# Interface replacements in an antibody Fv against a bacterial A-adding tRNA nucleotidyltransferase

The starting design is an antibody Fv whose heavy and light chains both rest on a bacterial A-adding tRNA nucleotidyltransferase, represented here by what may be a single domain.

Target: MLVRERMSSPVVTIPRDADYQGALALMQEKRLRRLPVVDRDRRLVGIVAERDLLLAATRYPRAGVDVGEFMATRLVTATPGMDLTGAARLMLEHRVGGLPVLDNGALVGIITESDIFRRFVETQDGA

Starting design: VH: QVQLVQSGAEVKKPGASVKVSCKAFGYTFTSYNIHWVRQAPGQGLEWVGWIYPDSGATNYAQKFQGRVTMTRDTSISTAYMELSRLRSDDTAVYYCAREHKKFWGFEIWGQGTMVTVSS VL: DIQMTQSPSSVSASVGDRVTIACRASESISVNLNWYQQRPGKAPQLLIYAADMLQSGVPSRFSGSGSGTDFTLTINSLQPEDFATYYCQQHFGTTYTFGGGTKLEIK

Computed backbone of the complex, before any changes:
């Protein structure tokens, strides 16, 4: 089972200079727990988690703070041809809940713990 | 207060080039992409491309590759679109638009520049 | 490139009516879709981003829905200022494609 078979694609992204409340509203509306963050020339520069933005809301109740202030910039990524087991090991090793998926440097998707758990559940049900 | 102001109407002959300017006011010019969108008389909107003023990086629609050049002058907060080897079907209103502050899309638009190509 | 097909190309309606405009992408674009309104002789204005998020200052009678390939713009209780042309636009990746437009005319 390969990453491209389970990853979220087409990917939803947010610019690094979007404010955190706008990002949180988008994540809440789309039921996304993680968003890749790109700069304006579309390079992947980070990943932001809903948990981090919820924490930001308790510290910065007013608008005006960019997602770039809260994003993770030490990125661990997957490839479309990587096995799901390999992606899961990267998540455990690096203590991250999701990996941006790059194909020759281009962001093509995101793979998360939920995607891996969904495959596991399907394996048990459809054995 | 945030606005984009474009250069005036142009009349050109086939084979010529045109350069349209788009001056930004009320925000940090280098922080957001400027898009160019055209609309032929009575027709729909057609995306031409974008420039990121901070780096000068560009991306053009396939249809315009080789004929369009987007540039900027950050000292005067102005973006430019130059279209070469003009044809009569390049007659259109050309808009510049600033990328969305919170997401993607075209939040702020210029007033448009009419470019007429006639023999 | 991803192609965007709008329907209908035009619609006639009266003030107070409910109007629905459809947009279909040639392949899945998730929620990477915007809606614009263009009044005659004016530049377009952003109405909706990310398929269903209202732009600041847009009246609540406008709503968007959809994900994947099929998207809808709905205008409840039409007002005189709503008679305009509406465009959908995909923005997946680094390119942008507009639909052909839907002209909304007063009956």
């Amino acid at each position: 089972m390969l990453v491209r078979e389970r990853m979220s694609s087409p990917v939803v992204t947010i610019p690094r200079d979007a404010d955190y409340q706008g990002a949180l509203a988008l994540m809440q509306e789309k039921r996304l727990r993680r968003l890749p963050v790109v700069d304006r020339d579309r390079r992947l520069v980070g990943i932001v988690a809903e948990r981090d933005l919820l924490l930001a809301a308790t510290r910065y109740p007013r608008a005006g703070v960019d997602v770039g202030e809260f994003m993770a910039t030490r990125l661990v990524t997957a490839t479309p041809g990587m096995d799901l087991t390999g992606a899961a090991r990267l998540m455990l090793e690096h203590r991250v809940g999701g990996l941006p998926v790059l194909d020759n440097g281009a962001l093509v998707g995101i793979i998360t713990e939920s995607d891996i758990f969904r495959r596991f559940v399907e394996t048990q049900d459809g054995a | 207060q945030v606005q984009l102001v474009q250069s005036g109407a142009e009349v050109k002959k086939p084979g010529a080039s045109v350069k349209v300017s788009c001056k930004a006011f009320g925000y940090t010019f280098t922080s957001y992409n400027i898009h160019w969108v055209r609309q032929a008389p009575g027709q729909g909107l057609e995306w031409v491309g974008w420039i990121y003023p901070d780096s000068g990086a560009t991306n053009y629609a396939q249809k315009f590759q080789g004929r369009v050049t987007m540039t900027r002058d950050t000292s005067i907060s102005t973006a430019y679109m130059e279209l070469s080897r003009l044809r009569s079907d390049d007659t259109a209103v050309y808009y510049c638009a600033r990328e969305h502050k919170k997401f993607w899309g075209f939040e702020i638009w210029g007033q448009g520049t009419m470019v007429t190509v006639s023999s | 490139d991803i192609q965007m097909t709008q329907s209908p190309s035009s619609v006639s309606a009266s003030v107070g009516d409910r109007v629905t405009i459809a947009c279909r992408a040639s392949e899945s674009i998730s929620v990477n879709l915007n809606w614009y309104q263009q009044r005659p002789g004016k530049a377009p204005q952003l109405l909706i981003y990310a398929a269903d998020m209202l732009q600041s200052g847009v009246p609540s009678r406008f709503s968007g829905s959809g994900s994947g390939t099929d998207f809808t713009l709905t205008i409840n209780s039409l007002q005189p200022e709503d008679f305009a042309t509406y465009y959908c636009q995909q923005h997946f990746g680094t390119t942008y494609t507009f639909g052909g437009g839907t002209k909304l005319e007063i009956k």

Numbering is sequential along each chain and follows no antibody scheme. Binder residues are marked heavy or light.

Heavy Asn33, Trp50, Tyr52 and Glu99 gather around a charged target loop containing Arg40, Asp41 and Arg42, while heavy Trp104 lies against target Thr13 to Pro15. The light chain meets target Pro10 and Val11, along with a helix bearing Glu29 and Lys30.

All structures and binding outcomes are computational estimates, and none has been measured. Each variant is made from the running best and compared with it.

## 1. Light Asp52Gln

Light Asp52, in CDR-L2, forms a salt bridge with target Lys30 beside the like-charged Glu29. After its replacement by glutamine, the binder shows a large predicted loss in affinity, and the starting design stays. The variant cannot be placed reliably on the target. The longer side chain may fit poorly against the helix, but no contacts are available to confirm this.

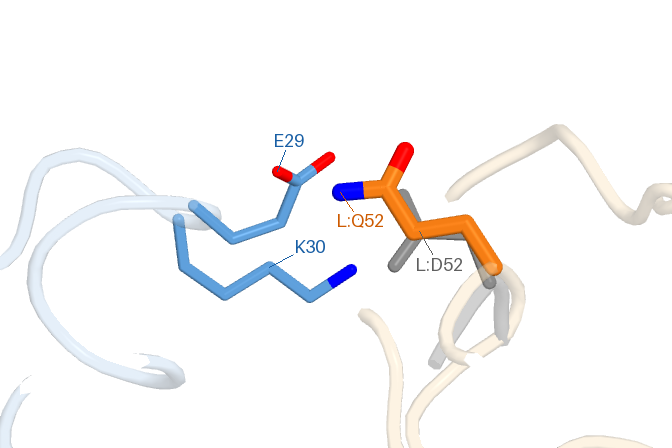
Light Asp52Gln laid onto the earlier pose, with the old side chain gray, the new one orange, and target Glu29 and Lys30 blue. In every panel, a dashed line is a polar contact in that particular model; the description keeps to bonds found in a majority of the models.

## 2. Heavy Tyr52Asp

Heavy Tyr52, in CDR-H2, rests against target Arg40 and Asp41. Aspartate here appears to impair modelled binding severely and is not kept. No dependable binding arrangement emerges, plausibly because the new carboxylate repels that of target Asp41.

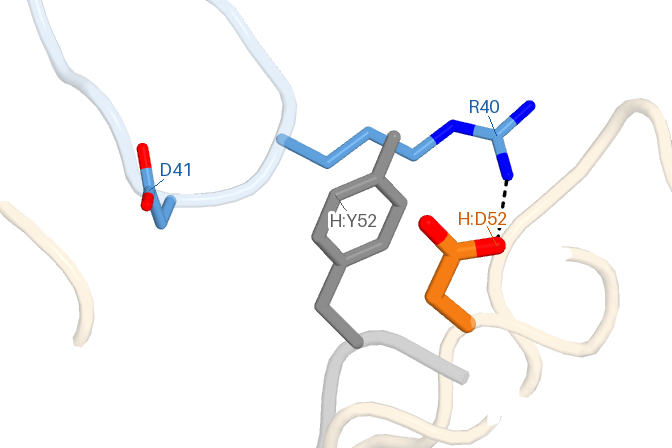
Heavy Tyr52Asp beside target Arg40 and Asp41.

## 3. Heavy Asn33Glu

Heavy Asn33, in CDR-H1, lies against target Arg40 and hydrogen-bonds to its backbone. Glutamate at this position greatly weakens predicted binding and is set aside. Its placement is uncertain. Glutamate is longer and lacks the amide hydrogen-bond donor, so it may be unable to reproduce the backbone contact.

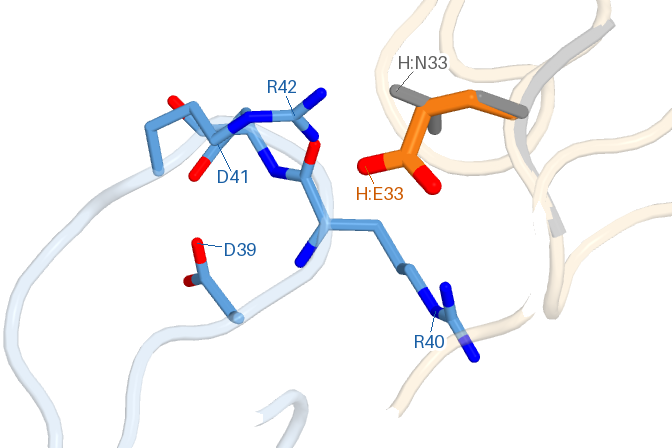
Heavy Asn33Glu laid onto the earlier pose, with target Asp39 to Arg42.

## 4. Heavy Tyr52Asn

Asparagine replaces the heavy Tyr52 ring that leans on target Arg40 and Asp41. Incorporating it is expected to boost affinity greatly, and this variant becomes the running best.

Heavy Asn52 and Ser55 both hydrogen-bond to target Asp41, and heavy Trp50 reaches target Arg42. Target Arg40 loses its close contact with heavy Tyr32 and its bond to the heavy His100 backbone. Asparagine and aspartate are nearly the same size, so their opposite outcomes suggest that target Asp41 favors a neutral hydrogen-bond donor as its neighbor.

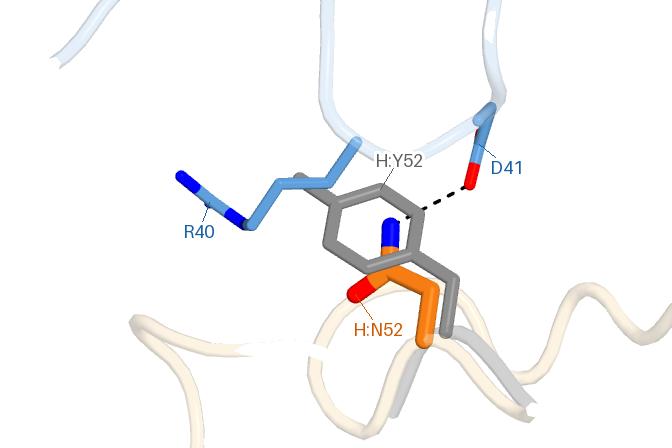
Heavy Tyr52Asn beside target Arg40 and Asp41.

## 5. Light Asp52Ser

Serine replaces light Asp52, which pairs with target Lys30 and sits near target Glu29. In the prediction this variant looks about level with the running best, so aspartate stays. Serine hydrogen-bonds to both target residues. These bonds and the relief of charge repulsion may offset the lost salt bridge.

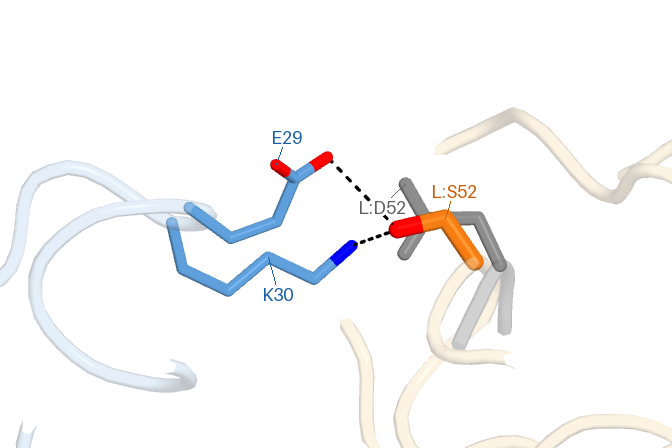
Light Asp52Ser with target Glu29 and Lys30.

## 6. Heavy Lys102Ser

Heavy Lys102, in CDR-H3, only grazes target Ile14 and Pro15. The serine variant is predicted to bind more strongly than the running best and takes its place.

Heavy Ser102 settles against target Ala18 and hydrogen-bonds to the Asp19 backbone. Neighboring heavy Lys101 gains a salt bridge with target Asp19 and bonds through its own backbone to target Arg40, while heavy Phe103 leaves target Val12. The smaller side chain probably lets this part of the loop seat more closely.

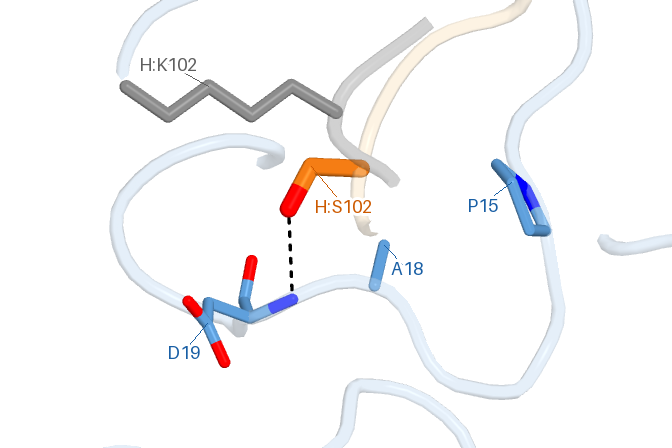
Heavy Lys102Ser with target Pro15, Ala18 and Asp19.

## 7. Light Asp52Ser

Serine again replaces light Asp52, which still lies by target Glu29 and Lys30 now that heavy Ser102 is present. After the replacement, computed affinity is about equal to that of the running best, which stands. Serine bonds only to target Lys30 this time, again suggesting that the salt bridge is dispensable when a small polar residue takes over.

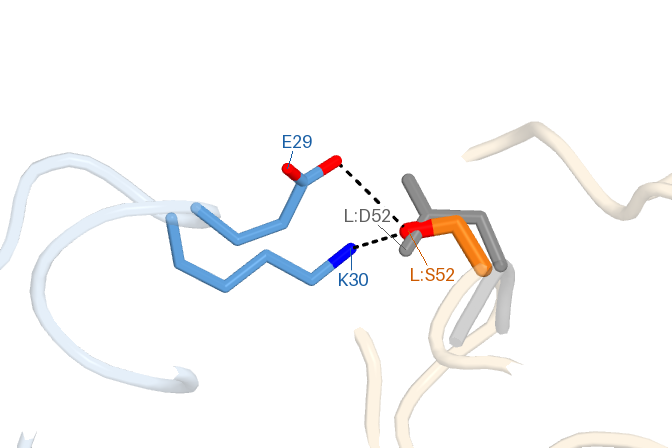
Light Asp52Ser beside target Glu29 and Lys30.

## 8. Light Ser30Lys

Light Ser30, in CDR-L1, sits against target Pro10. Lysine appears to impair predicted binding sharply and is dropped. It finds no stable partner, and heavy Lys101 loses its contacts with target Asp19, including the salt bridge. An effect on the other chain suggests that the long, charged side chain disturbs how the whole Fv sits.

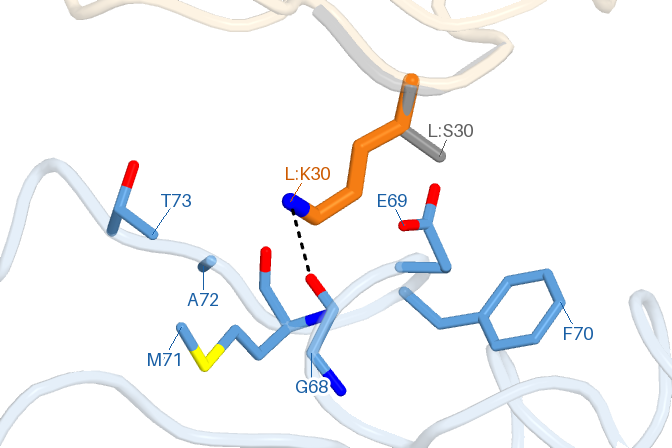
Light Ser30Lys, with the earlier binder laid onto the new pose and target Gly68 to Thr73 drawn.

## 9. Heavy Ala57Ser

Heavy Ala57, in CDR-H2, makes marginal contact with target Asp41. Serine leaves modelled binding essentially unmoved, and alanine is retained. The contact remains marginal, so the added hydroxyl is probably too peripheral to matter.

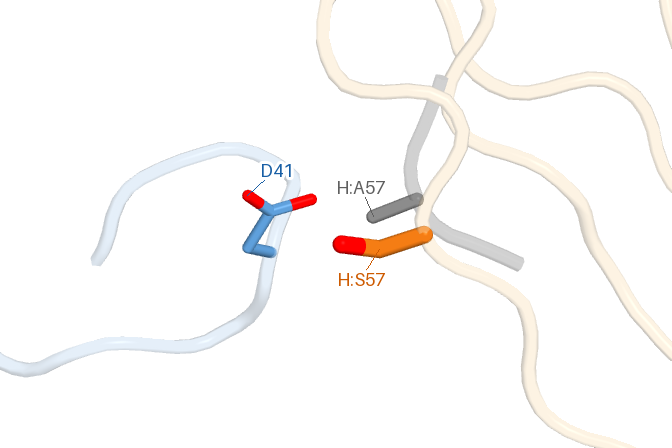
Heavy Ala57Ser near target Asp41.

## 10. Heavy Ser31Asp

Heavy Ser31, in CDR-H1, brushes target Asp17 and Arg40. Incorporating aspartate is expected to reduce affinity, so serine stays. The local contacts remain faint, but heavy Lys101 loses its salt bridge and close contact with target Asp19. Extra negative charge near target Asp17 may unsettle the fit to this acidic stretch.

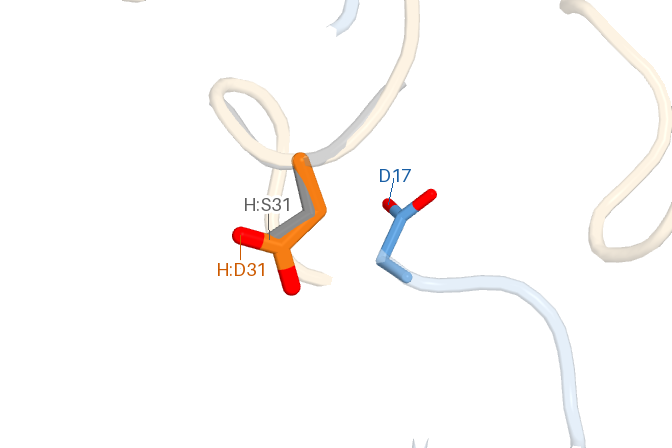
Heavy Ser31Asp near target Asp17.

## 11. Heavy Trp50Tyr

Heavy Trp50, in CDR-H2, lies across target Asp41 and Arg42. The tyrosine variant looks like a step backward in predicted binding and is not adopted. Tyrosine only skims target Arg40 and Arg42. Heavy Lys101 comes to rest against target Asp17 instead of Asp19 and loses its bond to the Asp17 backbone. The smaller ring probably cannot cover the loop as the indole does.

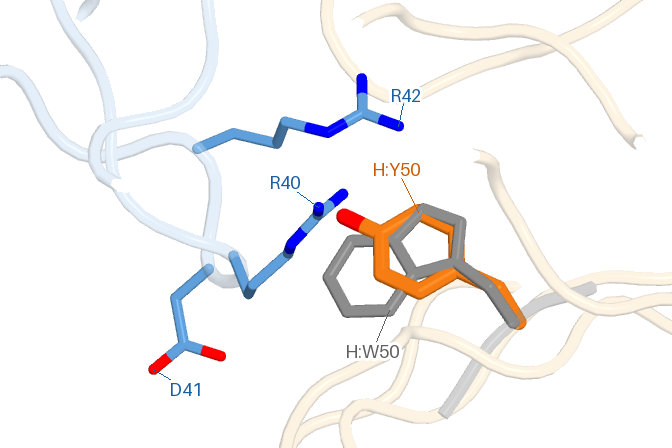
Heavy Trp50Tyr with target Arg40, Asp41 and Arg42.

## 12. Heavy Tyr32Asp

Heavy Tyr32, in CDR-H1, now has only slight contact with target Arg40. The aspartate variant is computed to bind far more weakly than the running best and is discarded. It gains a salt bridge with target Arg40 but lies close to target Asp17, and heavy Lys101 parts from target Asp19. Repulsion and the lost pairing likely outweigh the new bridge.

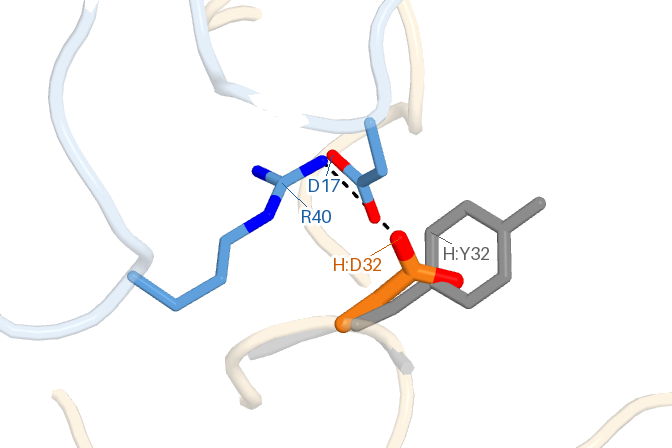
Heavy Tyr32Asp with target Asp17 and Arg40.

## 13. Light Phe92Gln

Light Phe92, in CDR-L3, touches target Pro10. After its replacement by glutamine, the binder shows a predicted gain in affinity and becomes the running best.

Glutamine keeps the proline contact, while heavy Phe103 gains contact with target Ile14 and light Asp52 with target Glu29. An aromatic ring thus seems unnecessary here, and a flexible polar side chain may let the other loops settle better.

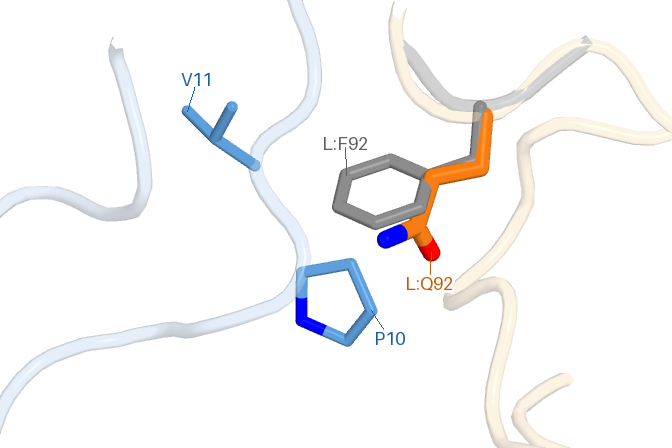
Light Phe92Gln with target Pro10 and Val11.

## 14. Light Val31Ser

Light Val31, in CDR-L1, rests against target Lys30. Serine appears to have little effect on modelled binding and is not carried forward. It keeps that contact, although heavy Phe103 loses target Ile14. The position apparently does not depend on the hydrophobic branch of valine.

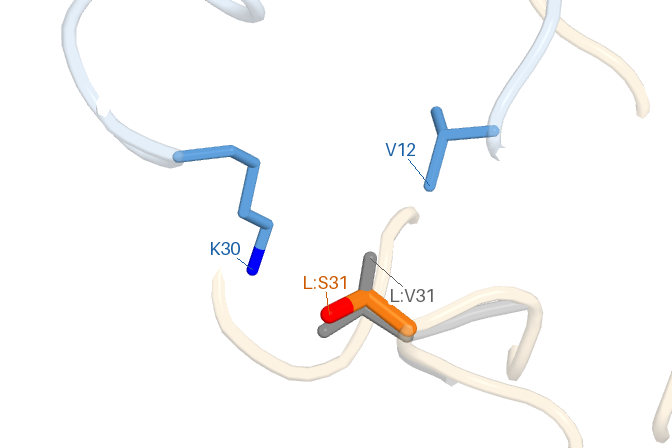
Light Val31Ser with target Val12 and Lys30.

## 15. Heavy Glu99Tyr

Heavy Glu99, in CDR-H3, forms salt bridges with target Arg40 and Arg42. Tyrosine here weakens predicted binding severely, so glutamate remains. No trustworthy model of the complex results. The likely cause is that a bulky neutral ring leaves both arginines without this countercharge.

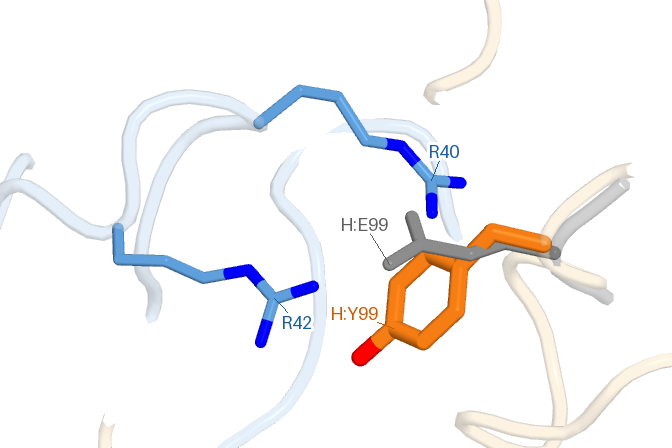
Heavy Glu99Tyr laid onto the earlier pose, with target Arg40 and Arg42.

## 16. Light Asn32Trp

Light Asn32, in CDR-L1, hydrogen-bonds to the backbone of target Val11. Incorporating tryptophan is expected to reduce affinity greatly, and asparagine is kept.

Tryptophan preserves the bond and adds contact with target Val12. However, heavy Glu99 and His100 lose their bonds to target Arg40, and heavy Lys101 loses its bond to the target Asp17 backbone. The large ring may wedge CDR-H3 away from its partners.

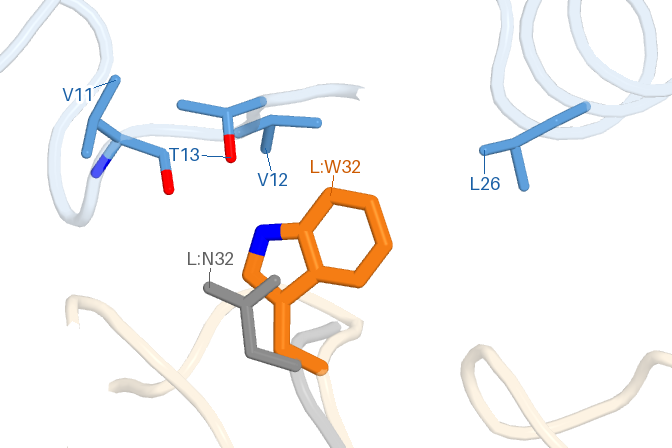
Light Asn32Trp with target Val11, Val12, Thr13 and Leu26.

## 17. Light Ser28Lys

Light Ser28, in CDR-L1, lies against target Pro10. The lysine variant looks equivalent in predicted binding, and the running best is unchanged. Lysine makes only glancing contact with the proline and can probably extend into solvent at little cost.

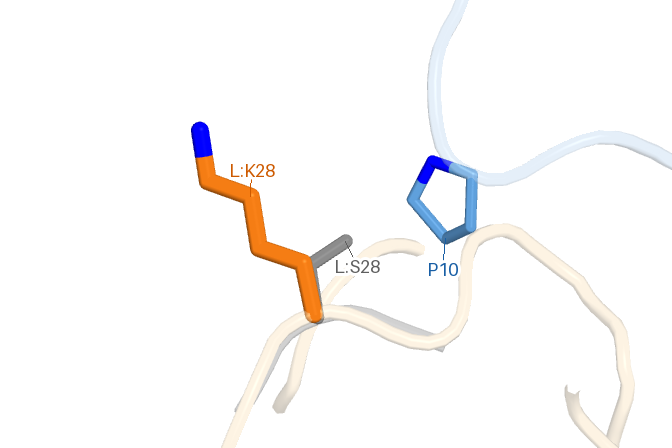
Light Ser28Lys near target Pro10.

## The resulting design and what the target favors

The overall best is variant 13, which carries heavy Tyr52Asn, heavy Lys102Ser and light Phe92Gln. It is predicted to bind far better than the starting design, and its interface is modelled with confidence.

Final design: VH: QVQLVQSGAEVKKPGASVKVSCKAFGYTFTSYNIHWVRQAPGQGLEWVGWINPDSGATNYAQKFQGRVTMTRDTSISTAYMELSRLRSDDTAVYYCAREHKSFWGFEIWGQGTMVTVSS VL: DIQMTQSPSSVSASVGDRVTIACRASESISVNLNWYQQRPGKAPQLLIYAADMLQSGVPSRFSGSGSGTDFTLTINSLQPEDFATYYCQQHQGTTYTFGGGTKLEIK

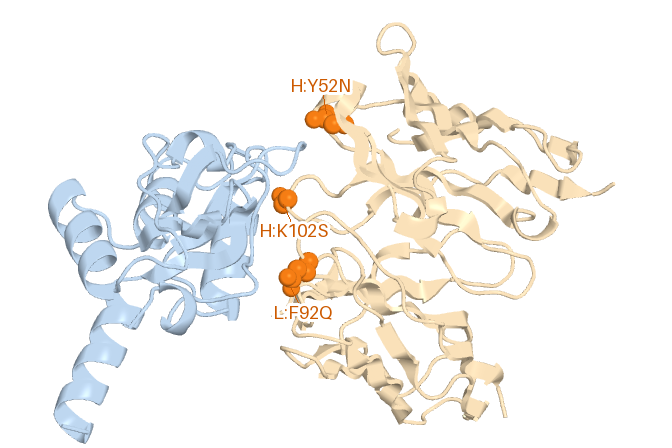
The whole final complex, with the target pale blue, the binder pale orange and the side chains that differ from the start as orange spheres.

The predictions favor a close chemical match to the target loop from Arg40 to Arg42. This means glutamate at heavy 99 for the arginines, asparagine at heavy 33 for the backbone, and a broad tryptophan ring at heavy 50. Target Asp41 is best served by neutral donors, with asparagine at heavy 52 joined by heavy Ser55.

In CDR-H3, they favor a small serine at heavy 102, alongside heavy Lys101 reaching target Asp17, Asp19 and Asp66. Several weaker variants disturb that lysine's contacts, although none changes it directly. Heavy Phe103 and Trp104 and light Met53 and Tyr96 also supply contact surface, but their alternatives are untested.

On the light chain, the predictions favor compact polar residues at 30 and 32 and glutamine over phenylalanine at 92. They tolerate lysine at light 28 and serine at light 31, light 52 and heavy 57.

They disfavor new acids at heavy 31, 32, 33 and 52, probably in part because the target's arginines have aspartates close by. They also disfavor tyrosine at heavy 50 or 99, glutamine at light 52, lysine at light 30 and tryptophan at light 32. An added salt bridge or a larger local contact brings no predicted benefit in the variants where it comes at the expense of the CDR-H3 polar network.